Student: The target is a DUF3347 domain-containing protein from Algoriphagus.

Target sequence: MRKSIFLIIGFFNFAFCFGQSDYVILSDQKRIDELISSKNIVEKSAKTVNLTKKEINLLEKLLKQSIDNYNDKLSESSKNYGRSEQFIELYQIKELKNYMVQYVPYLNDEGQKEVWINGFCNHAEPNWKTQIIYYLDGGNCVFNIRINLTTKKCLSIKTNNIA

Starting minibinder sequence: MDEKKKKIFKKLMELVKDDEELEFATESAFLRFLVTGEITIEEIKKYAKDPKVLEDLKKIFEELKKLQ

Predicted starting complex, target first:
């Protein structure tokens, strides 16, 4: 009964592969200028920047941690205030594999790399690899996250409203 | 801290208890504020047909914001 070592290794690799989302990196100033125009999501001085493979790996780790923390807080708030399963069902961020994800990296005023992250569950958006996909509602079908890669902090995390 | 927030929550729910859509919008705004730190009054504005109720809700959310 000591054959579990290869199963453990295989399981970790297998689970890791299943947890990955489809993503694109939109590294250009036009996308950043759109975010500046959209109610100052990012700073007016923000400038485009590229991400290295190491920075993408860090981003993916911080993204998962940010979502897990958000979902834990949502669950805790629901429990503390008698909130129904309906609220969690509408606003809990699902597994990342259920989303198309857009990363928009930029430099902030202090020269630190930050990433604005747009996740959405509609897989039929044909221009998502070149254009930011905007939705006004849809609850947990859309999430937006900002992460600072230098400080390793989640700066903001939310879903859309239902209506 | 938690007890003060619970009192605010009960105050909000009592104010909106007779309007199902406004009740859900108000509950959602409260709970999302606890998670995100952001007040999303726009949903409440959409459903709060009585300006006096909207004004009272705004005042209570400002009280909530001060507890951070």

Tutor: Every structure and outcome here is computed, and none rests on a binding measurement.

Student: What happens when the binder's Leu31 goes to Asp?

Tutor: The modelled interface deteriorates. Leu31, on the second helix, rests against the target's Ser77, Tyr81 and Phe87, whereas the mutant cannot be placed with confidence. Burying a charge against those aromatic rings is probably costly.

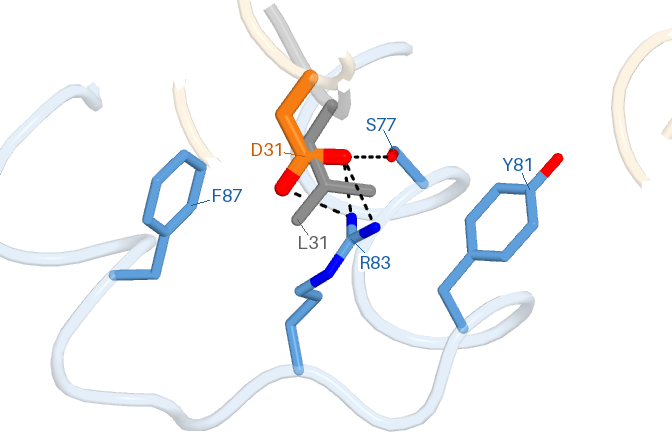
Leu31 to Asp near Ser77, Tyr81, Arg83 and Phe87, with the old side chain gray, the new one orange and target residues blue. Only one of the repeated predictions is pictured each time, with dashes for its possible hydrogen bonds; only those that persist from model to model count as bonds in the text.

Student: And Ile44 to Val?

Tutor: That is predicted to be neutral. Neither side chain at this third-helix position keeps contact with the target, and the parent stays.

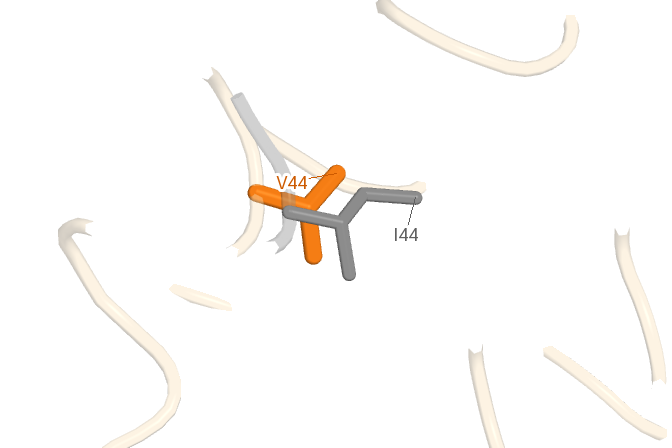
Ile44 to Val, with no target residue near enough to draw.

Student: What about Phe9 to Tyr, in the first helix?

Tutor: It is predicted to be tolerated, but is not kept. Either ring lies against the target's Tyr81, so the hydroxyl seems to add little, though the binder's Thr36 picks up the target's Lys158.

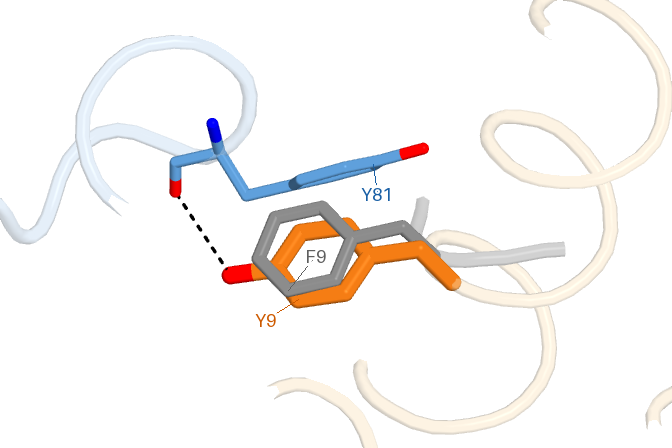
Phe9 to Tyr beside the target's Tyr81.

Student: How does Ser28 to Ala fare?

Tutor: Predicted affinity hardly moves. On the second helix, serine grazes the target's Phe87 and Tyr91, and alanine sits more snugly against them to no clear benefit. Ser28 remains.

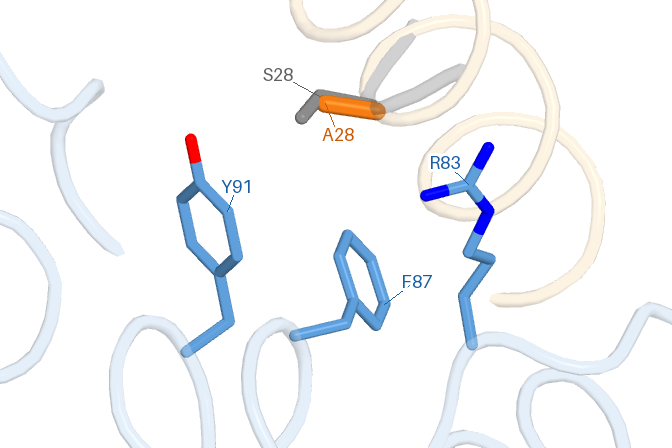
Ser28 to Ala near the target's Arg83, Phe87 and Tyr91.

Student: What does Leu31 to Phe do?

Tutor: This mutant is a poorer predicted binder. Leucine's fit against the target's Ser77, Tyr81 and Phe87 gives way to an uncertain pose. Hydrophobicity alone seems insufficient, and the ring may be too bulky.

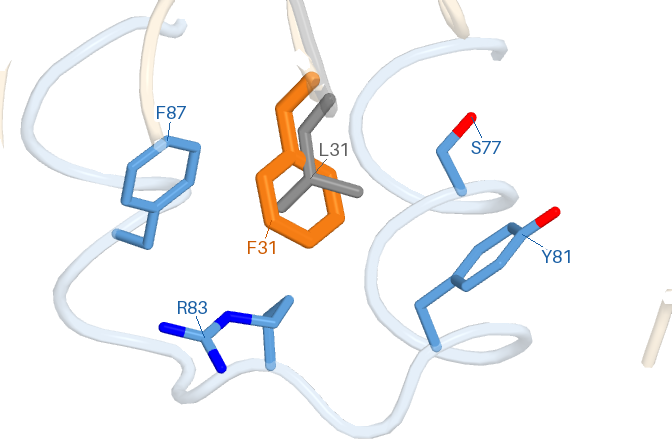
Leu31 to Phe among the target's Ser77, Tyr81, Arg83 and Phe87.

Student: And Tyr47 to Lys, on the third helix?

Tutor: The modelled interface improves, making this the new parent. Tyrosine only brushes the target's Ala163, and lysine has no lasting partner there. The binder's Phe9 gains contact with the target's Arg83, but the contacts give no clear explanation.

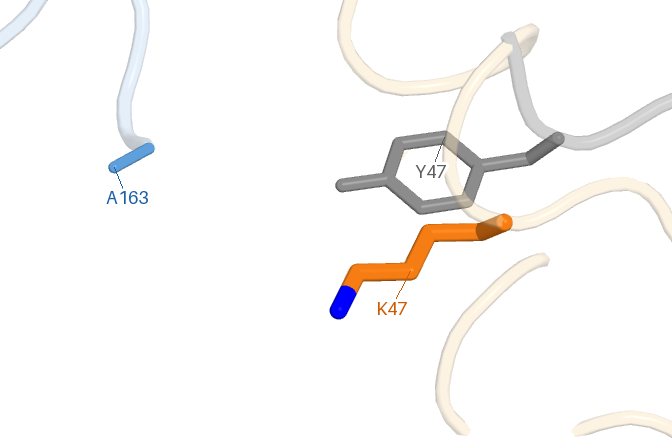
Tyr47 to Lys near the target's Ala163.

Student: What comes of Glu43 to Asn?

Tutor: Predicted affinity rises, and the replacement is carried forward. In the parent, this third-helix glutamate lies against the target's Asn161 and Ile162 and hydrogen-bonds to Tyr91 and the Ile162 backbone. Asparagine keeps only the backbone bond and adds one to Asn161, while the binder's Arg32 trades its own bond to Asn161 for packing. A short, neutral amide may suit the target's tail, close to its terminal carboxylate.

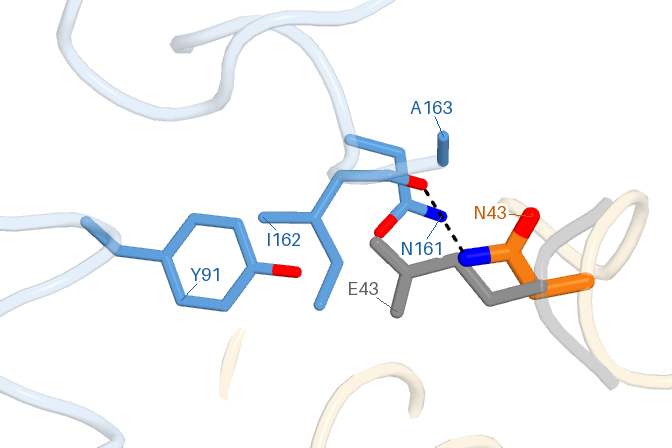
Glu43 to Asn near the target's Tyr91, Asn161, Ile162 and Ala163.

Student: How about Leu31 to Tyr?

Tutor: It is predicted to be severely damaging. Tyrosine keeps the target's Ser77, Tyr81 and Phe87 and exchanges Arg83 for Ser78. However, the binder's Lys6 and Phe30 lose Tyr81, and Phe9 loses Arg83. The large ring probably pushes its neighbours off the target, so Leu31 stays.

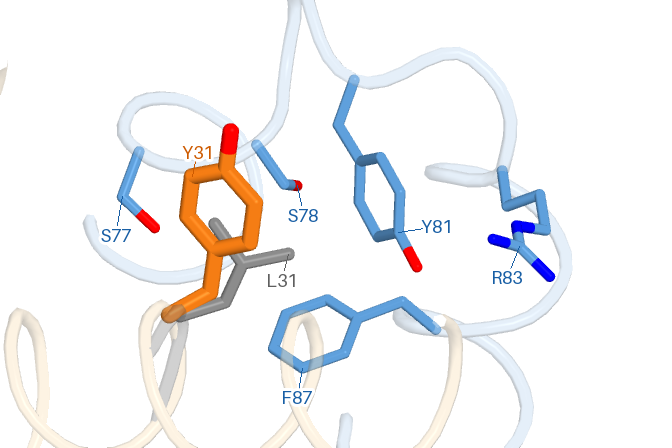
Leu31 to Tyr among the target's Ser77, Ser78, Tyr81, Arg83 and Phe87.

Student: What about Phe24 to Leu, in the second helix?

Tutor: Predicted affinity falls sharply. Phenylalanine covers the target's Gln86 and Leu90, while leucine only just reaches Gln86. The binder's Ser28 gains contact with the target's Tyr91, but Arg32 loses a bond to the Asn160 backbone. This patch appears to need a broad hydrophobic face.

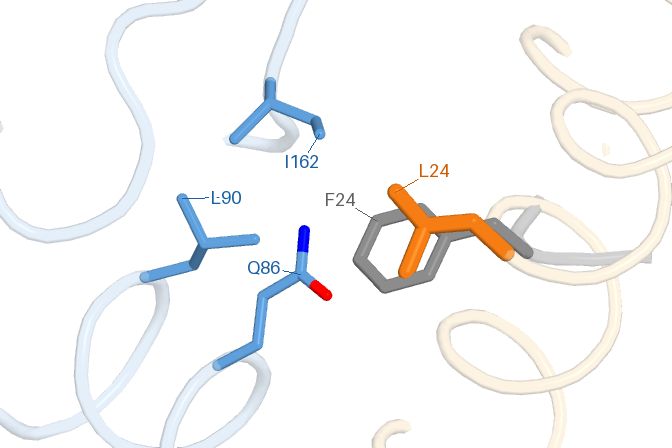
Phe24 to Leu near the target's Gln86, Leu90 and Ile162.

Student: And Glu27 to Asp?

Tutor: The mutant is a much poorer predicted binder. Glu27, on the second helix, lies along the target's Arg83 and forms a salt bridge with it; with aspartate, no reliable pose emerges. The charge is unchanged, so shorter reach or weaker helix preference may be responsible.

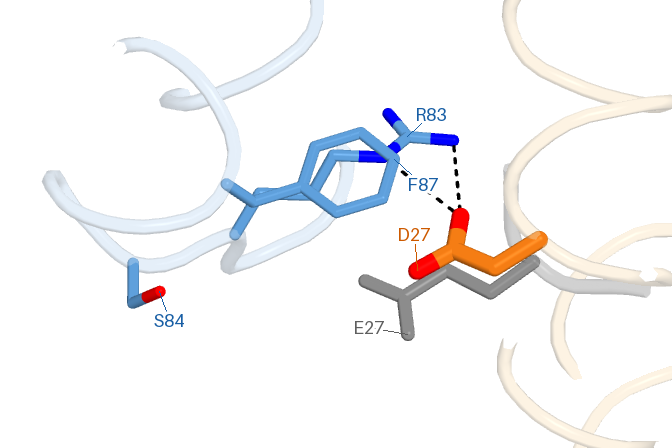
Glu27 to Asp near the target's Arg83, Ser84 and Phe87.

Student: What happens with Leu31 to Ile?

Tutor: The modelled interface improves greatly, and this becomes the parent. Isoleucine keeps the target's Ser77, Tyr81 and Phe87 but leaves Arg83. The binder's Phe24 and Glu27 now reach Phe87, and Ser28 hydrogen-bonds to Tyr91. Phe9 loses Arg83, Arg32 loses Phe87, and Asn43 loses its bond to Asn161. The two isomers differ only in branching, so isoleucine's shape plausibly lets the helix settle better.

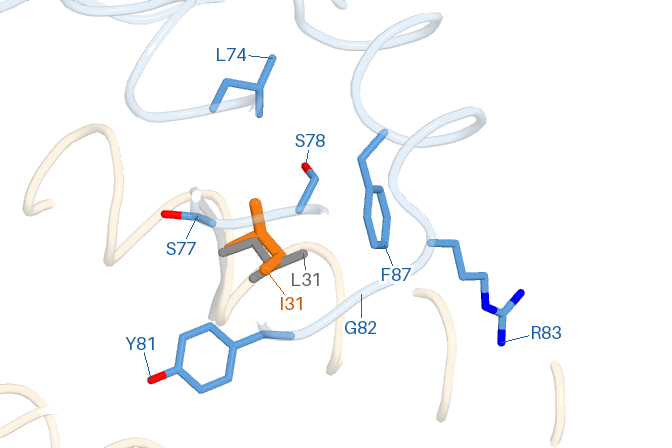
Leu31 to Ile with target residues including Ser77, Tyr81, Arg83 and Phe87.

Student: How does Phe24 to His fare?

Tutor: It is predicted to be strongly deleterious. Phe24 now spans the target's Arg83, Gln86, Phe87 and Leu90, whereas histidine merely skims Arg83. The binder's Glu27 loses Phe87 and Leu34 loses Ser77, although the Val35 backbone gains a bond to Lys73. Like leucine, this smaller, more polar ring seems unable to cover the patch.

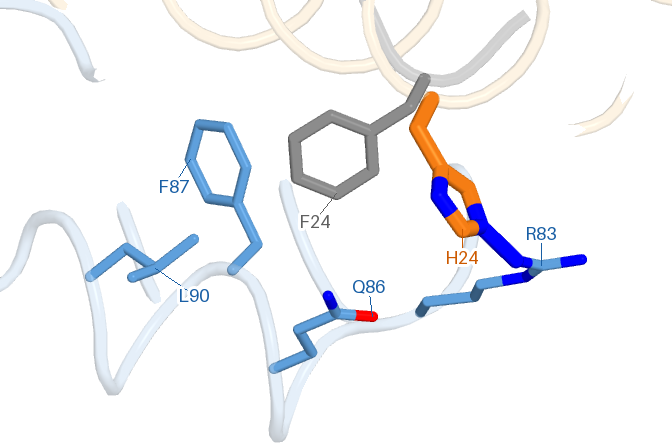
Phe24 to His near the target's Arg83, Gln86, Phe87 and Leu90.

Student: And Lys66 to Ala, in the fourth helix?

Tutor: Predicted affinity is essentially unchanged, so the parent stands. Neither residue engages the target steadily. New contacts from the binder's Met1 to Tyr81 and from its Val35 backbone to Lys73 bring no evident gain.

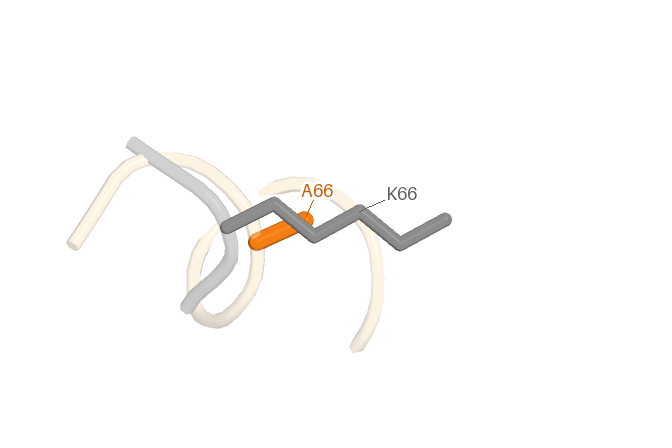
Lys66 to Ala, with no target residue within drawing range.

Student: What does Asn43 to Glu do?

Tutor: The modelled interface deteriorates badly. Asparagine's bond to the target's Ile162 backbone disappears, and glutamate just rests against Asn161. The binder's Arg32 gains a bond to Asn161 but loses one to Thr159, and Ile31 loses Ser77 and Tyr81. This agrees with the earlier preference for asparagine.

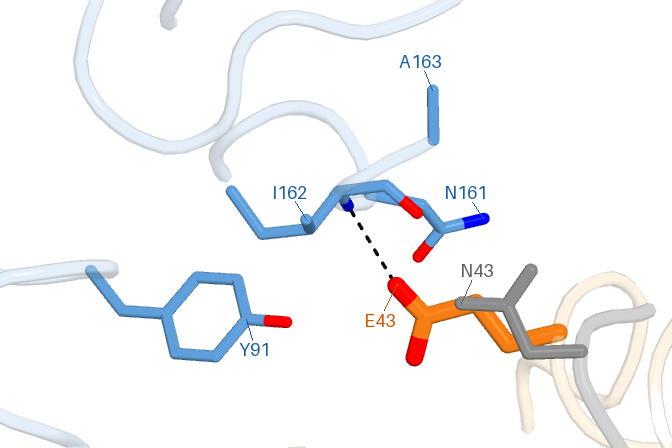
Asn43 to Glu near the target's Tyr91, Asn161, Ile162 and Ala163.

Student: And Asn43 to Gln?

Tutor: Predicted affinity falls. Both amides bond to the target's Ile162 backbone, so the contacts do not explain the difference. Since glutamate fares worse still, length and charge may each carry a cost.

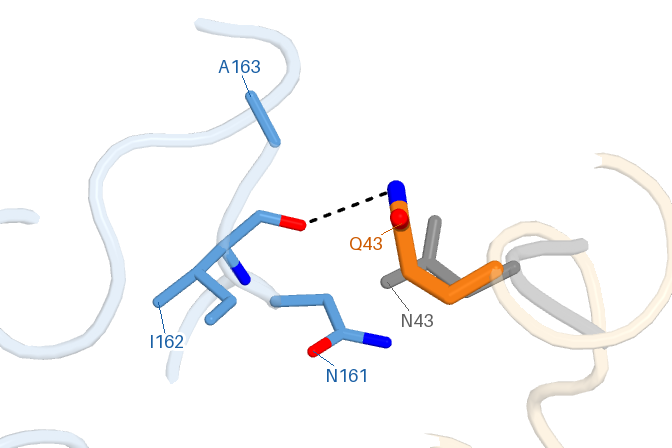
Asn43 to Gln near the target's Asn161, Ile162 and Ala163.

Student: What about Arg32 to Met, on the second helix?

Tutor: That replacement is predicted to be highly damaging. Arginine lies against the target's Tyr91 and Asn161 and hydrogen-bonds to Thr159 and the backbones of Thr159 and Asn160. Methionine touches Tyr70 and Tyr91 but cannot donate those bonds, which likely explains the drop. The binder also loses Phe24's contact with Gln86, Ser28's bond to Tyr91 and Glu38's salt bridge with Lys158.

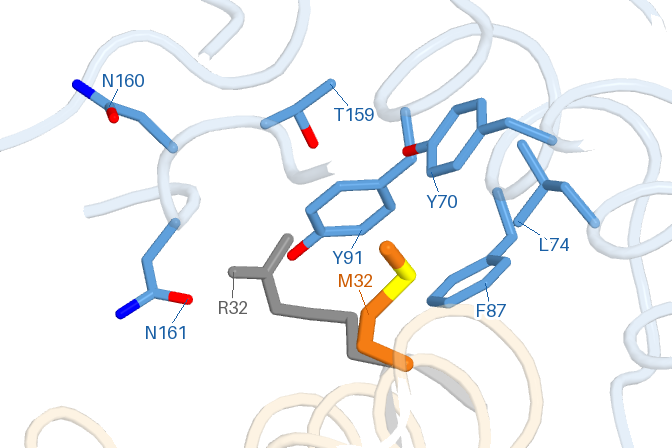
Arg32 to Met with target residues including Tyr70, Tyr91, Thr159, Asn160 and Asn161.

Student: How does Phe9 to Tyr fare in the current parent?

Tutor: Here it gives a poorer predicted binder. Both rings still meet the target's Tyr81, and the binder's Val35 backbone gains a bond to Lys73, but Ile31 loses Ser77. That slip may be why a replacement tolerated earlier now has a cost.

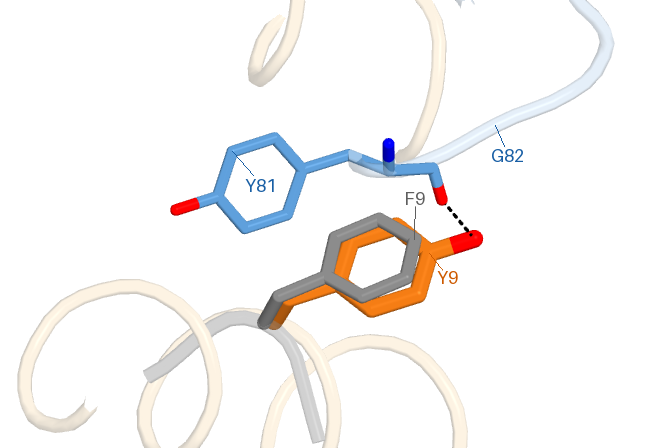
Phe9 to Tyr near the target's Tyr81 and Gly82.

Student: Which design is best overall?

Tutor: The one combining Tyr47 to Lys, Glu43 to Asn and Leu31 to Ile. It is a far better predicted binder than the starting design, with a confidently modelled interface.

Final sequence: MDEKKKKIFKKLMELVKDDEELEFATESAFIRFLVTGEITIENIKKKAKDPKVLEDLKKIFEELKKLQ

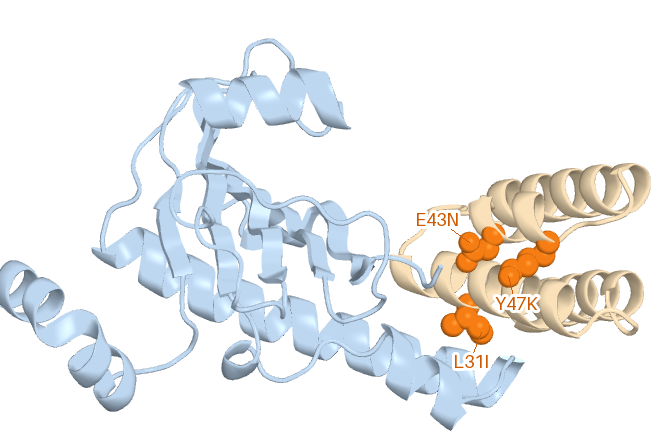
The whole final complex, with the target pale blue, the binder pale orange and side chains that differ from the start as orange spheres.

Student: So what does this target want from a binder?

Tutor: The predictions favor an interface carried mainly by the binder's second helix. At position 31 they prefer isoleucine against the target's Ser77, Tyr81 and Phe87, over leucine, aromatic rings or an acid. Position 24 does best with phenylalanine's broad face over Gln86, Phe87 and Leu90, and position 27 with glutamate paired to Arg83. Position 32 calls for arginine's hydrogen bonds to the target's strand at Thr159 and Asn160.

Beyond that helix, they favor the short amide of Asn43 at the target's Ile162 backbone, Phe9 against Tyr81 and, for unclear reasons, lysine over tyrosine at position 47. The replacements at 28, 44 and 66 make little predicted difference. The changes to avoid are a ring or an acid at 31, a smaller side chain at 24 or 27, loss of hydrogen-bond donors at 32, and a longer or acidic residue at 43.